Q: The target is Mini-ribonuclease 3 from a Clostridiales bacterium.

Target sequence: MESKDATQLNSLTLAFLGDAVFTLFVREKLVTEHDCKSGRLHKMASDYVCAASQARMLEGITPVLTEEEKEVARRCRNCHNPSHAKNAALSDYKKATALEGVLGFLRLTGQNERLNELMNKCTGIIDGGNGNE

Starting minibinder: MDEKLKEFIKKGNFSEEELQEAYYLIVGSLIELKELAEIDLEKAMELAYEVHKAYRNFYKSADERGIDYDELLDAMELLKIAAAEKVLKKYKNQ

A: Every structure and outcome here reflects how a prediction model sees the interface, with nothing measured in a lab.

Q: What happens when the binder's lysine 11 goes to tryptophan, leucine 73 to lysine and leucine 78 to isoleucine?

A: The variant is predicted to bind far more weakly, so the starting design remains the reference, the best so far. Leu73 rests against target His42, Leu78 grazes target Arg27, and Lys11 has no lasting contact. The variant cannot be placed reliably, and no single substitution can be blamed.

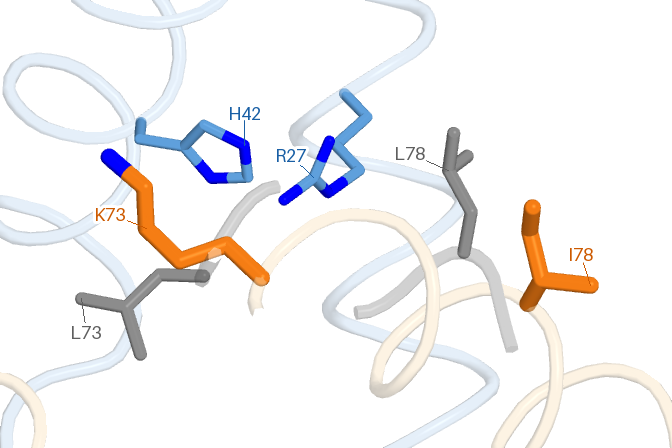
Leucine 73 to lysine and leucine 78 to isoleucine near target Arg27 and His42, with old side chains gray, new ones orange and target residues blue. In every panel, a dashed line is a polar contact in that particular model; a bond that most other predictions lack is treated as absent in the text.

Q: What about histidine 52 to tyrosine?

A: Predicted binding is weaker, and histidine stays. From helix 3, His52 lies against target Ala15, Phe16 and Asp19 and hydrogen-bonds to Glu100. The larger ring may fit poorly in this design, though its position is uncertain.

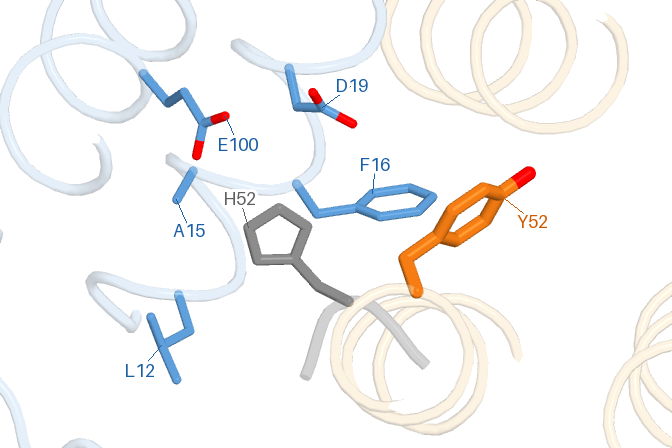
Histidine 52 to tyrosine, overlaid on the reference pose near target Phe16 and Glu100.

Q: And arginine 56 to glutamate, lysine 80 to arginine and alanine 84 to leucine?

A: Together they are predicted to bind much more weakly and are dropped. Arg56 and Lys80 form salt bridges with target Glu100 and Asp19 respectively, while Ala84 touches target Phe16. No dependable pose emerges. Glutamate could repel Glu100, but this trial does not isolate that effect.

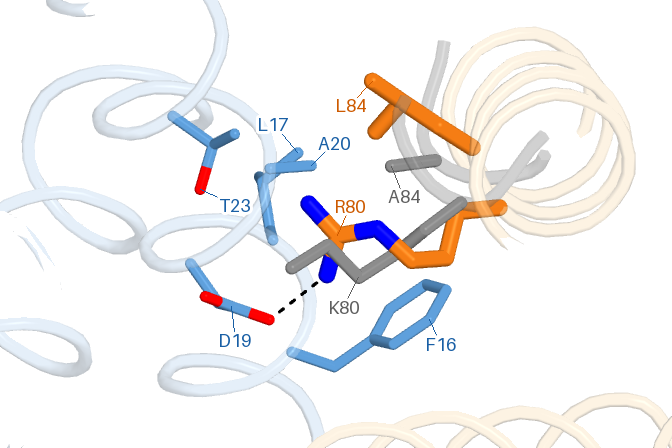
Lysine 80 to arginine and alanine 84 to leucine near target Phe16 and Asp19.

Q: How does leucine 33 to isoleucine fare?

A: It is predicted to bind far more weakly, so leucine remains. Leu33 reaches from helix 2 to target Phe16. Isoleucine branches closer to the backbone and might disturb that fit, but there is no trustworthy pose to confirm it.

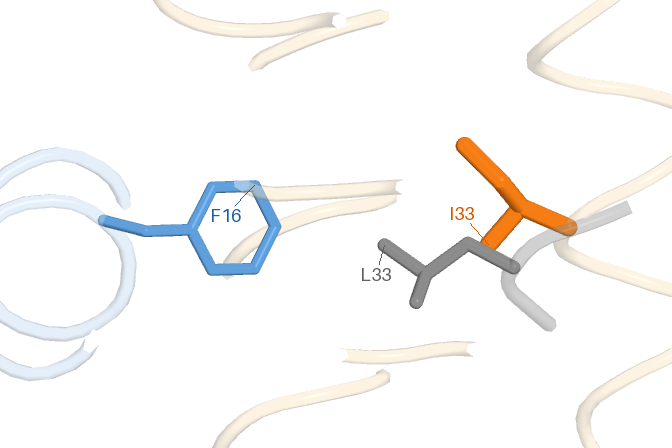
Leucine 33 to isoleucine, overlaid on the reference pose beside target Phe16.

Q: What does leucine 78 to tyrosine do?

A: Predicted binding is about the same, and the reference stands. Leu78, on helix 4, only brushes target Arg27, and tyrosine finds no steady partner. Target Phe16 gains contact with binder Tyr55 and loses it with binder Lys80.

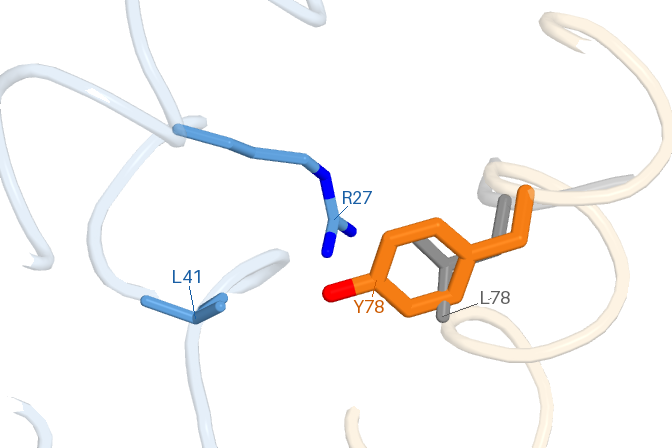
Leucine 78 to tyrosine near target Arg27 and Leu41.

Q: Suppose lysine 53 goes to methionine, aspartate 68 to tyrosine and valine 87 to leucine?

A: That design is predicted to bind much more weakly and is set aside. Lys53 and Val87 lie against target Leu12 and Leu17 respectively, and the loop residue Asp68 skims target Lys43. The variant's placement is too uncertain for contacts to explain the loss.

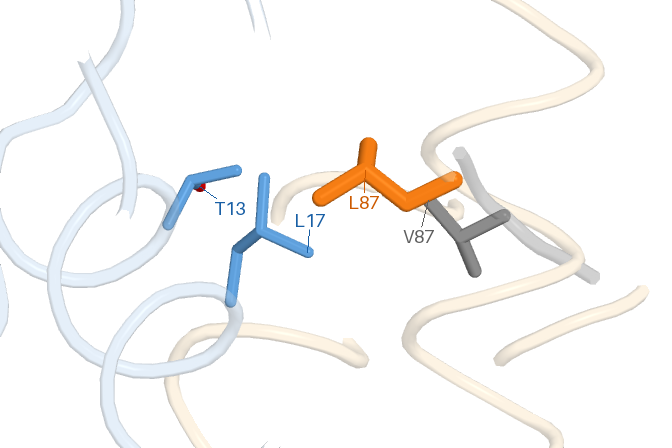
Valine 87 to leucine near target Thr13 and Leu17.

Q: What about tyrosine 49 to alanine?

A: This one is predicted to bind far more tightly and becomes the reference. Alanine, on helix 3, keeps the contact tyrosine makes with target Leu12. Elsewhere, binder Lys92 no longer sits close to the like charge of target Arg107. Removing the bulky ring may let the helix settle better, although the contacts only partly explain so large a gain.

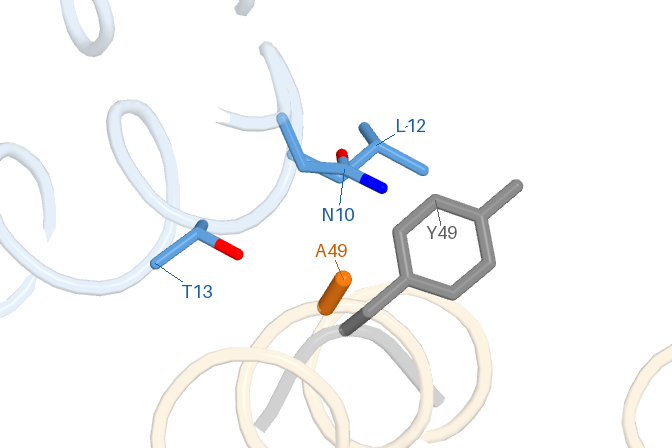
Tyrosine 49 to alanine near target Asn10, Leu12 and Thr13.

Q: With Ala49 in place, what does leucine 78 to aspartate give?

A: Essentially unchanged predicted binding, so leucine is kept. Aspartate turns a glancing contact with target Arg27 into a salt bridge, while binder Glu77 loses its packing against target His42. Binder Asp74 already pairs with Arg27, so another acid may add little.

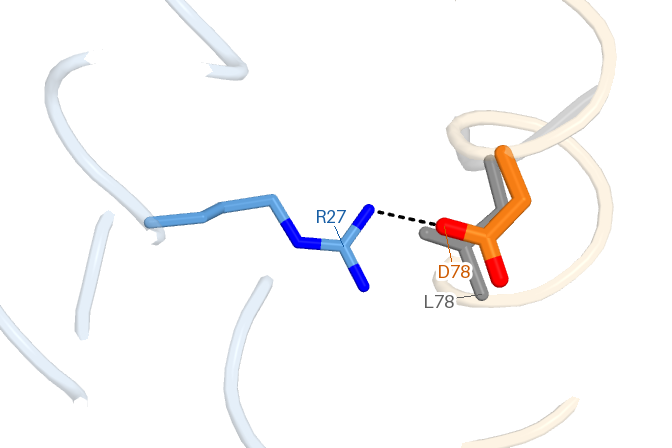
Leucine 78 to aspartate beside target Arg27.

Q: And aspartate 74 to asparagine, lysine 80 to arginine and isoleucine 81 to leucine?

A: The combination is predicted to bind far more weakly and is not kept. Asn74 hydrogen-bonds to target Arg27 and Ser38, but lacks aspartate's salt bridge to Arg27 and its bond to the backbone of target His42. Arg80 still pairs with target Asp19 but loses contact with Ala20. Leu81, like isoleucine, meets target Ala20 and Leu24. Lost charge and altered packing could both contribute.

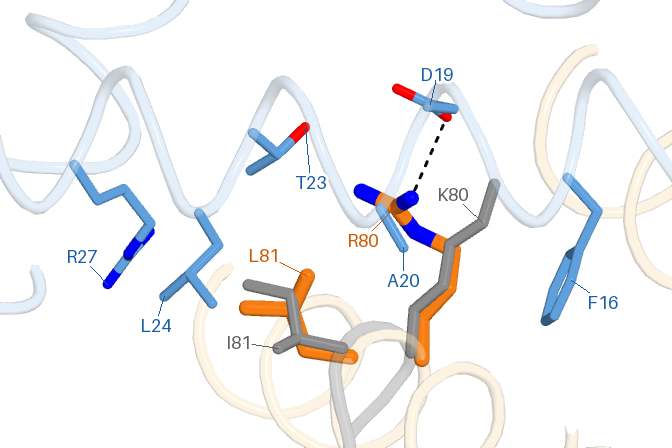
Lysine 80 to arginine and isoleucine 81 to leucine near target Asp19, Ala20 and Leu24.

Q: How about alanine 48 to leucine?

A: Much weaker binding is predicted, so alanine stays. Both side chains touch target Phe16, but with leucine, binder Leu33 loses that ring and binder Val87 loses target Leu17. The extra bulk probably pushes these other contacts apart.

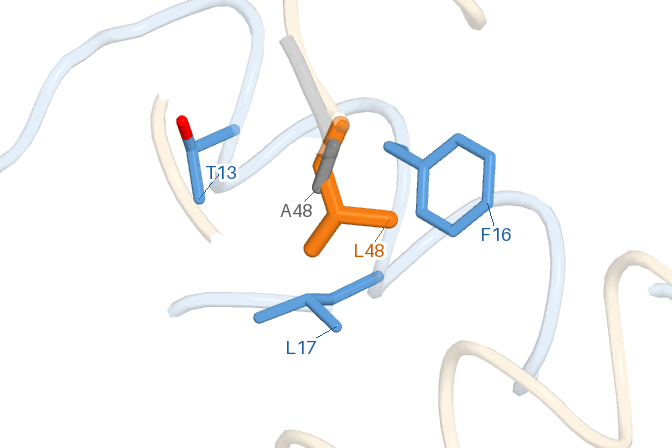
Alanine 48 to leucine near target Thr13, Phe16 and Leu17.

Q: What comes of tyrosine 91 to tryptophan?

A: It is predicted to bind about as tightly, leaving the reference unchanged. Near the end of helix 4, Tyr91 leans on target Leu108. Tryptophan keeps that contact, hydrogen-bonds to the Leu108 backbone and reaches target Asp5 and Leu9, yet the wider coverage brings no clear benefit.

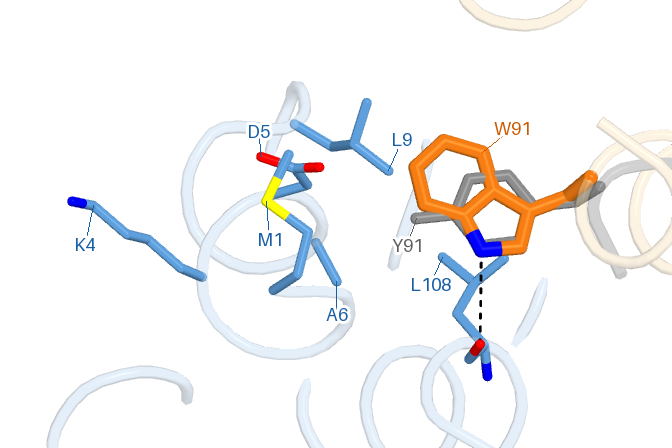
Tyrosine 91 to tryptophan near target Asp5, Leu9 and Leu108.

Q: And arginine 56 to lysine?

A: Predicted binding holds level, and arginine is retained. Lysine preserves the salt bridge to target Glu100, adds one to Asp19 and touches Tyr93. Either positive side chain seems to suit this acidic patch.

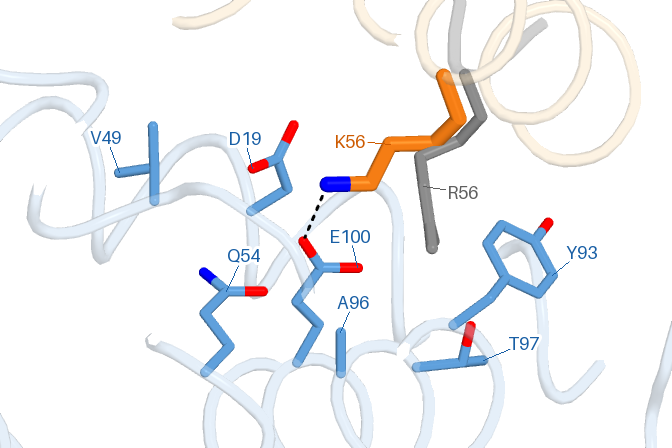
Arginine 56 to lysine near target Asp19, Tyr93 and Glu100.

Q: What about tyrosine 91 to aspartate?

A: The variant is predicted to bind far more weakly and is discarded. It has no reliable pose. Since tyrosine and tryptophan both serve here, a short, charged side chain is probably a poor partner for the target's nonpolar Leu108.

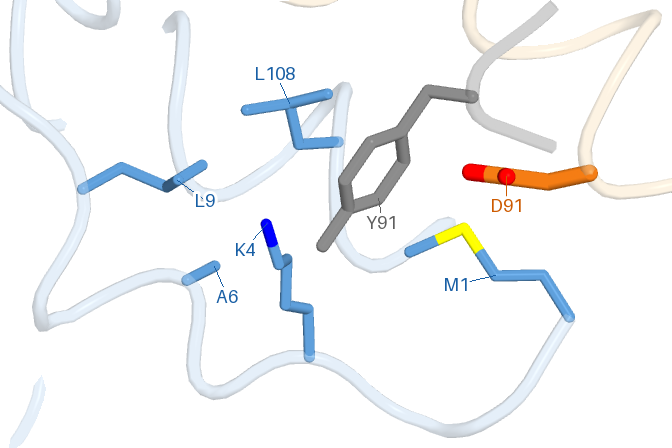
Tyrosine 91 to aspartate, overlaid on the reference pose near target Leu9 and Leu108.

Q: What happens with leucine 88 to isoleucine, tyrosine 91 to tryptophan and lysine 92 to glutamine?

A: This design is predicted to bind more tightly, and all three join Ala49 in the reference. Ile88 keeps leucine's contacts with target Leu17, Arg107 and Leu108. Trp91 extends beyond Leu108 to target Lys4, Asp5, Ala6 and Leu9. Where Lys92 has no steady partner, Gln92 hydrogen-bonds to the target backbone at Arg107 and Leu108. Elsewhere, binder Ala84 gains target Leu17, and binder Arg56 loses its salt bridge to Glu100. Tryptophan alone makes little difference, so the gain presumably needs at least one of its companions.

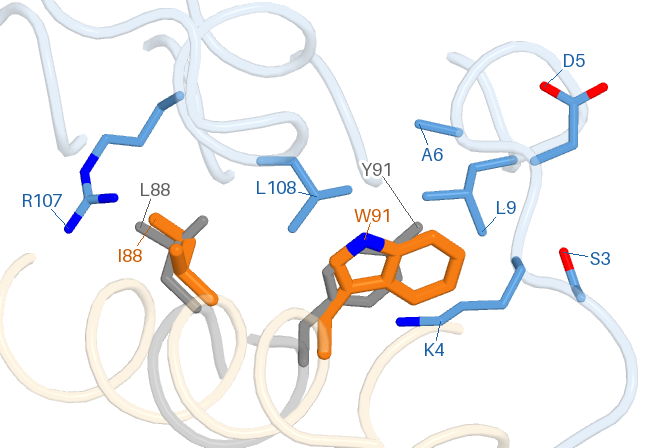
Tyrosine 91 to tryptophan and leucine 88 to isoleucine near target Lys4, Leu9, Arg107 and Leu108.

Q: And leucine 73 to glutamate, aspartate 74 to tyrosine and isoleucine 88 to leucine?

A: Predicted binding is far weaker, so none carries forward. Leu73 rests on target His42, while Asp74 pairs with target Arg27 and hydrogen-bonds to Ser38 and the His42 backbone. Ile88 meets target Leu17, Arg107 and Leu108. The variant cannot be placed with confidence, but earlier references tolerate Leu88, making the other two substitutions likelier causes.

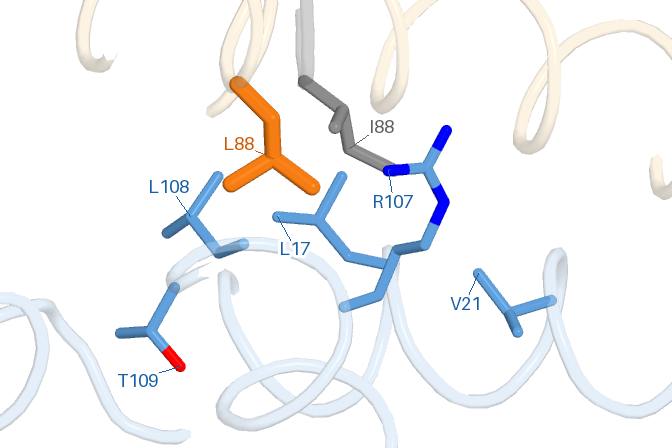
Isoleucine 88 to leucine, overlaid on the reference pose near target Leu17, Arg107 and Leu108.

Q: How does histidine 52 to tyrosine fare on the current reference?

A: Here it is predicted to bind about equally well, and histidine stays. Tyrosine keeps target Ala15, Phe16 and the hydrogen bond to Glu100, trades Asp19 for Leu12 and adds a bond to Thr97. Binder Tyr55 picks up target Phe16 and Asp19, while binder Glu77 loses its Arg27 salt bridge and His42 packing. The same substitution hurts the starting design, so its effect appears to depend on the surrounding sequence.

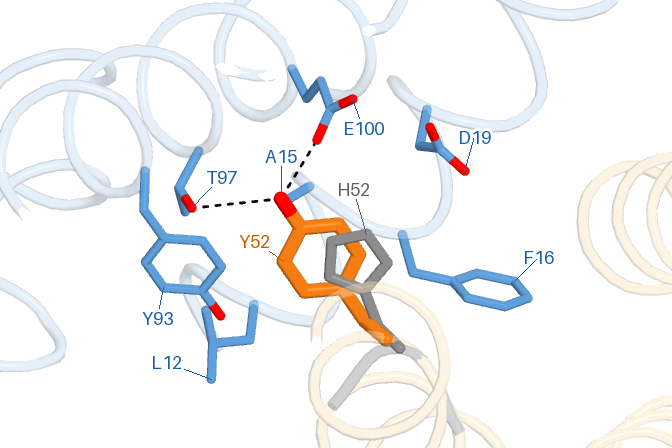
Histidine 52 to tyrosine near target Leu12, Phe16, Thr97 and Glu100.

Q: Which design is best overall?

A: The one carrying tyrosine 49 to alanine, leucine 88 to isoleucine, tyrosine 91 to tryptophan and lysine 92 to glutamine. It is predicted to bind far more tightly than the start, with a confidently modelled interface.

Final sequence: MDEKLKEFIKKGNFSEEELQEAYYLIVGSLIELKELAEIDLEKAMELAAEVHKAYRNFYKSADERGIDYDELLDAMELLKIAAAEKVIKKWQNQ

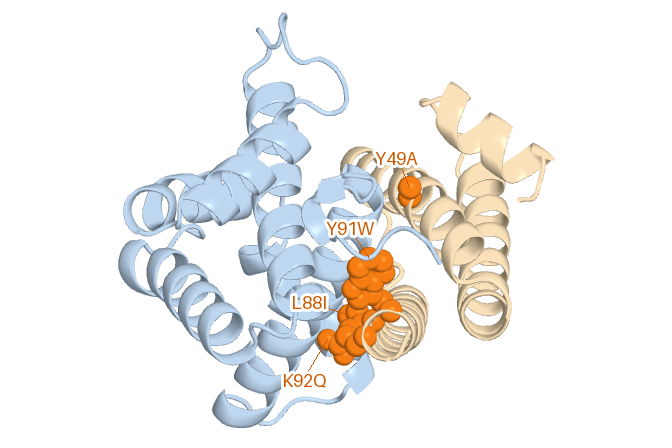
The final complex, with the target pale blue, the binder pale orange and the substituted side chains as orange spheres.

Q: What does this target want from a binder?

A: The predictions favor closely fitted nonpolar packing around target Leu12, Phe16 and Leu17, with leucine at binder position 33 and small side chains at 48 and 49, supported by Ala84 and Val87. On the polar side, they favor keeping binder His52 facing target Glu100, arginine or lysine at 56, Lys80 against target Asp19, and Asp74 against target Arg27, though positions 74 and 80 change only in combined trials. Near target Leu108, they favor an aromatic residue at 91, best as tryptophan together with Ile88 and Gln92.

They disfavor bulk at 48 or 49, isoleucine at 33 and aspartate at 91. Position 78 tolerates varied chemistry, and even a new salt bridge there brings no clear predicted gain.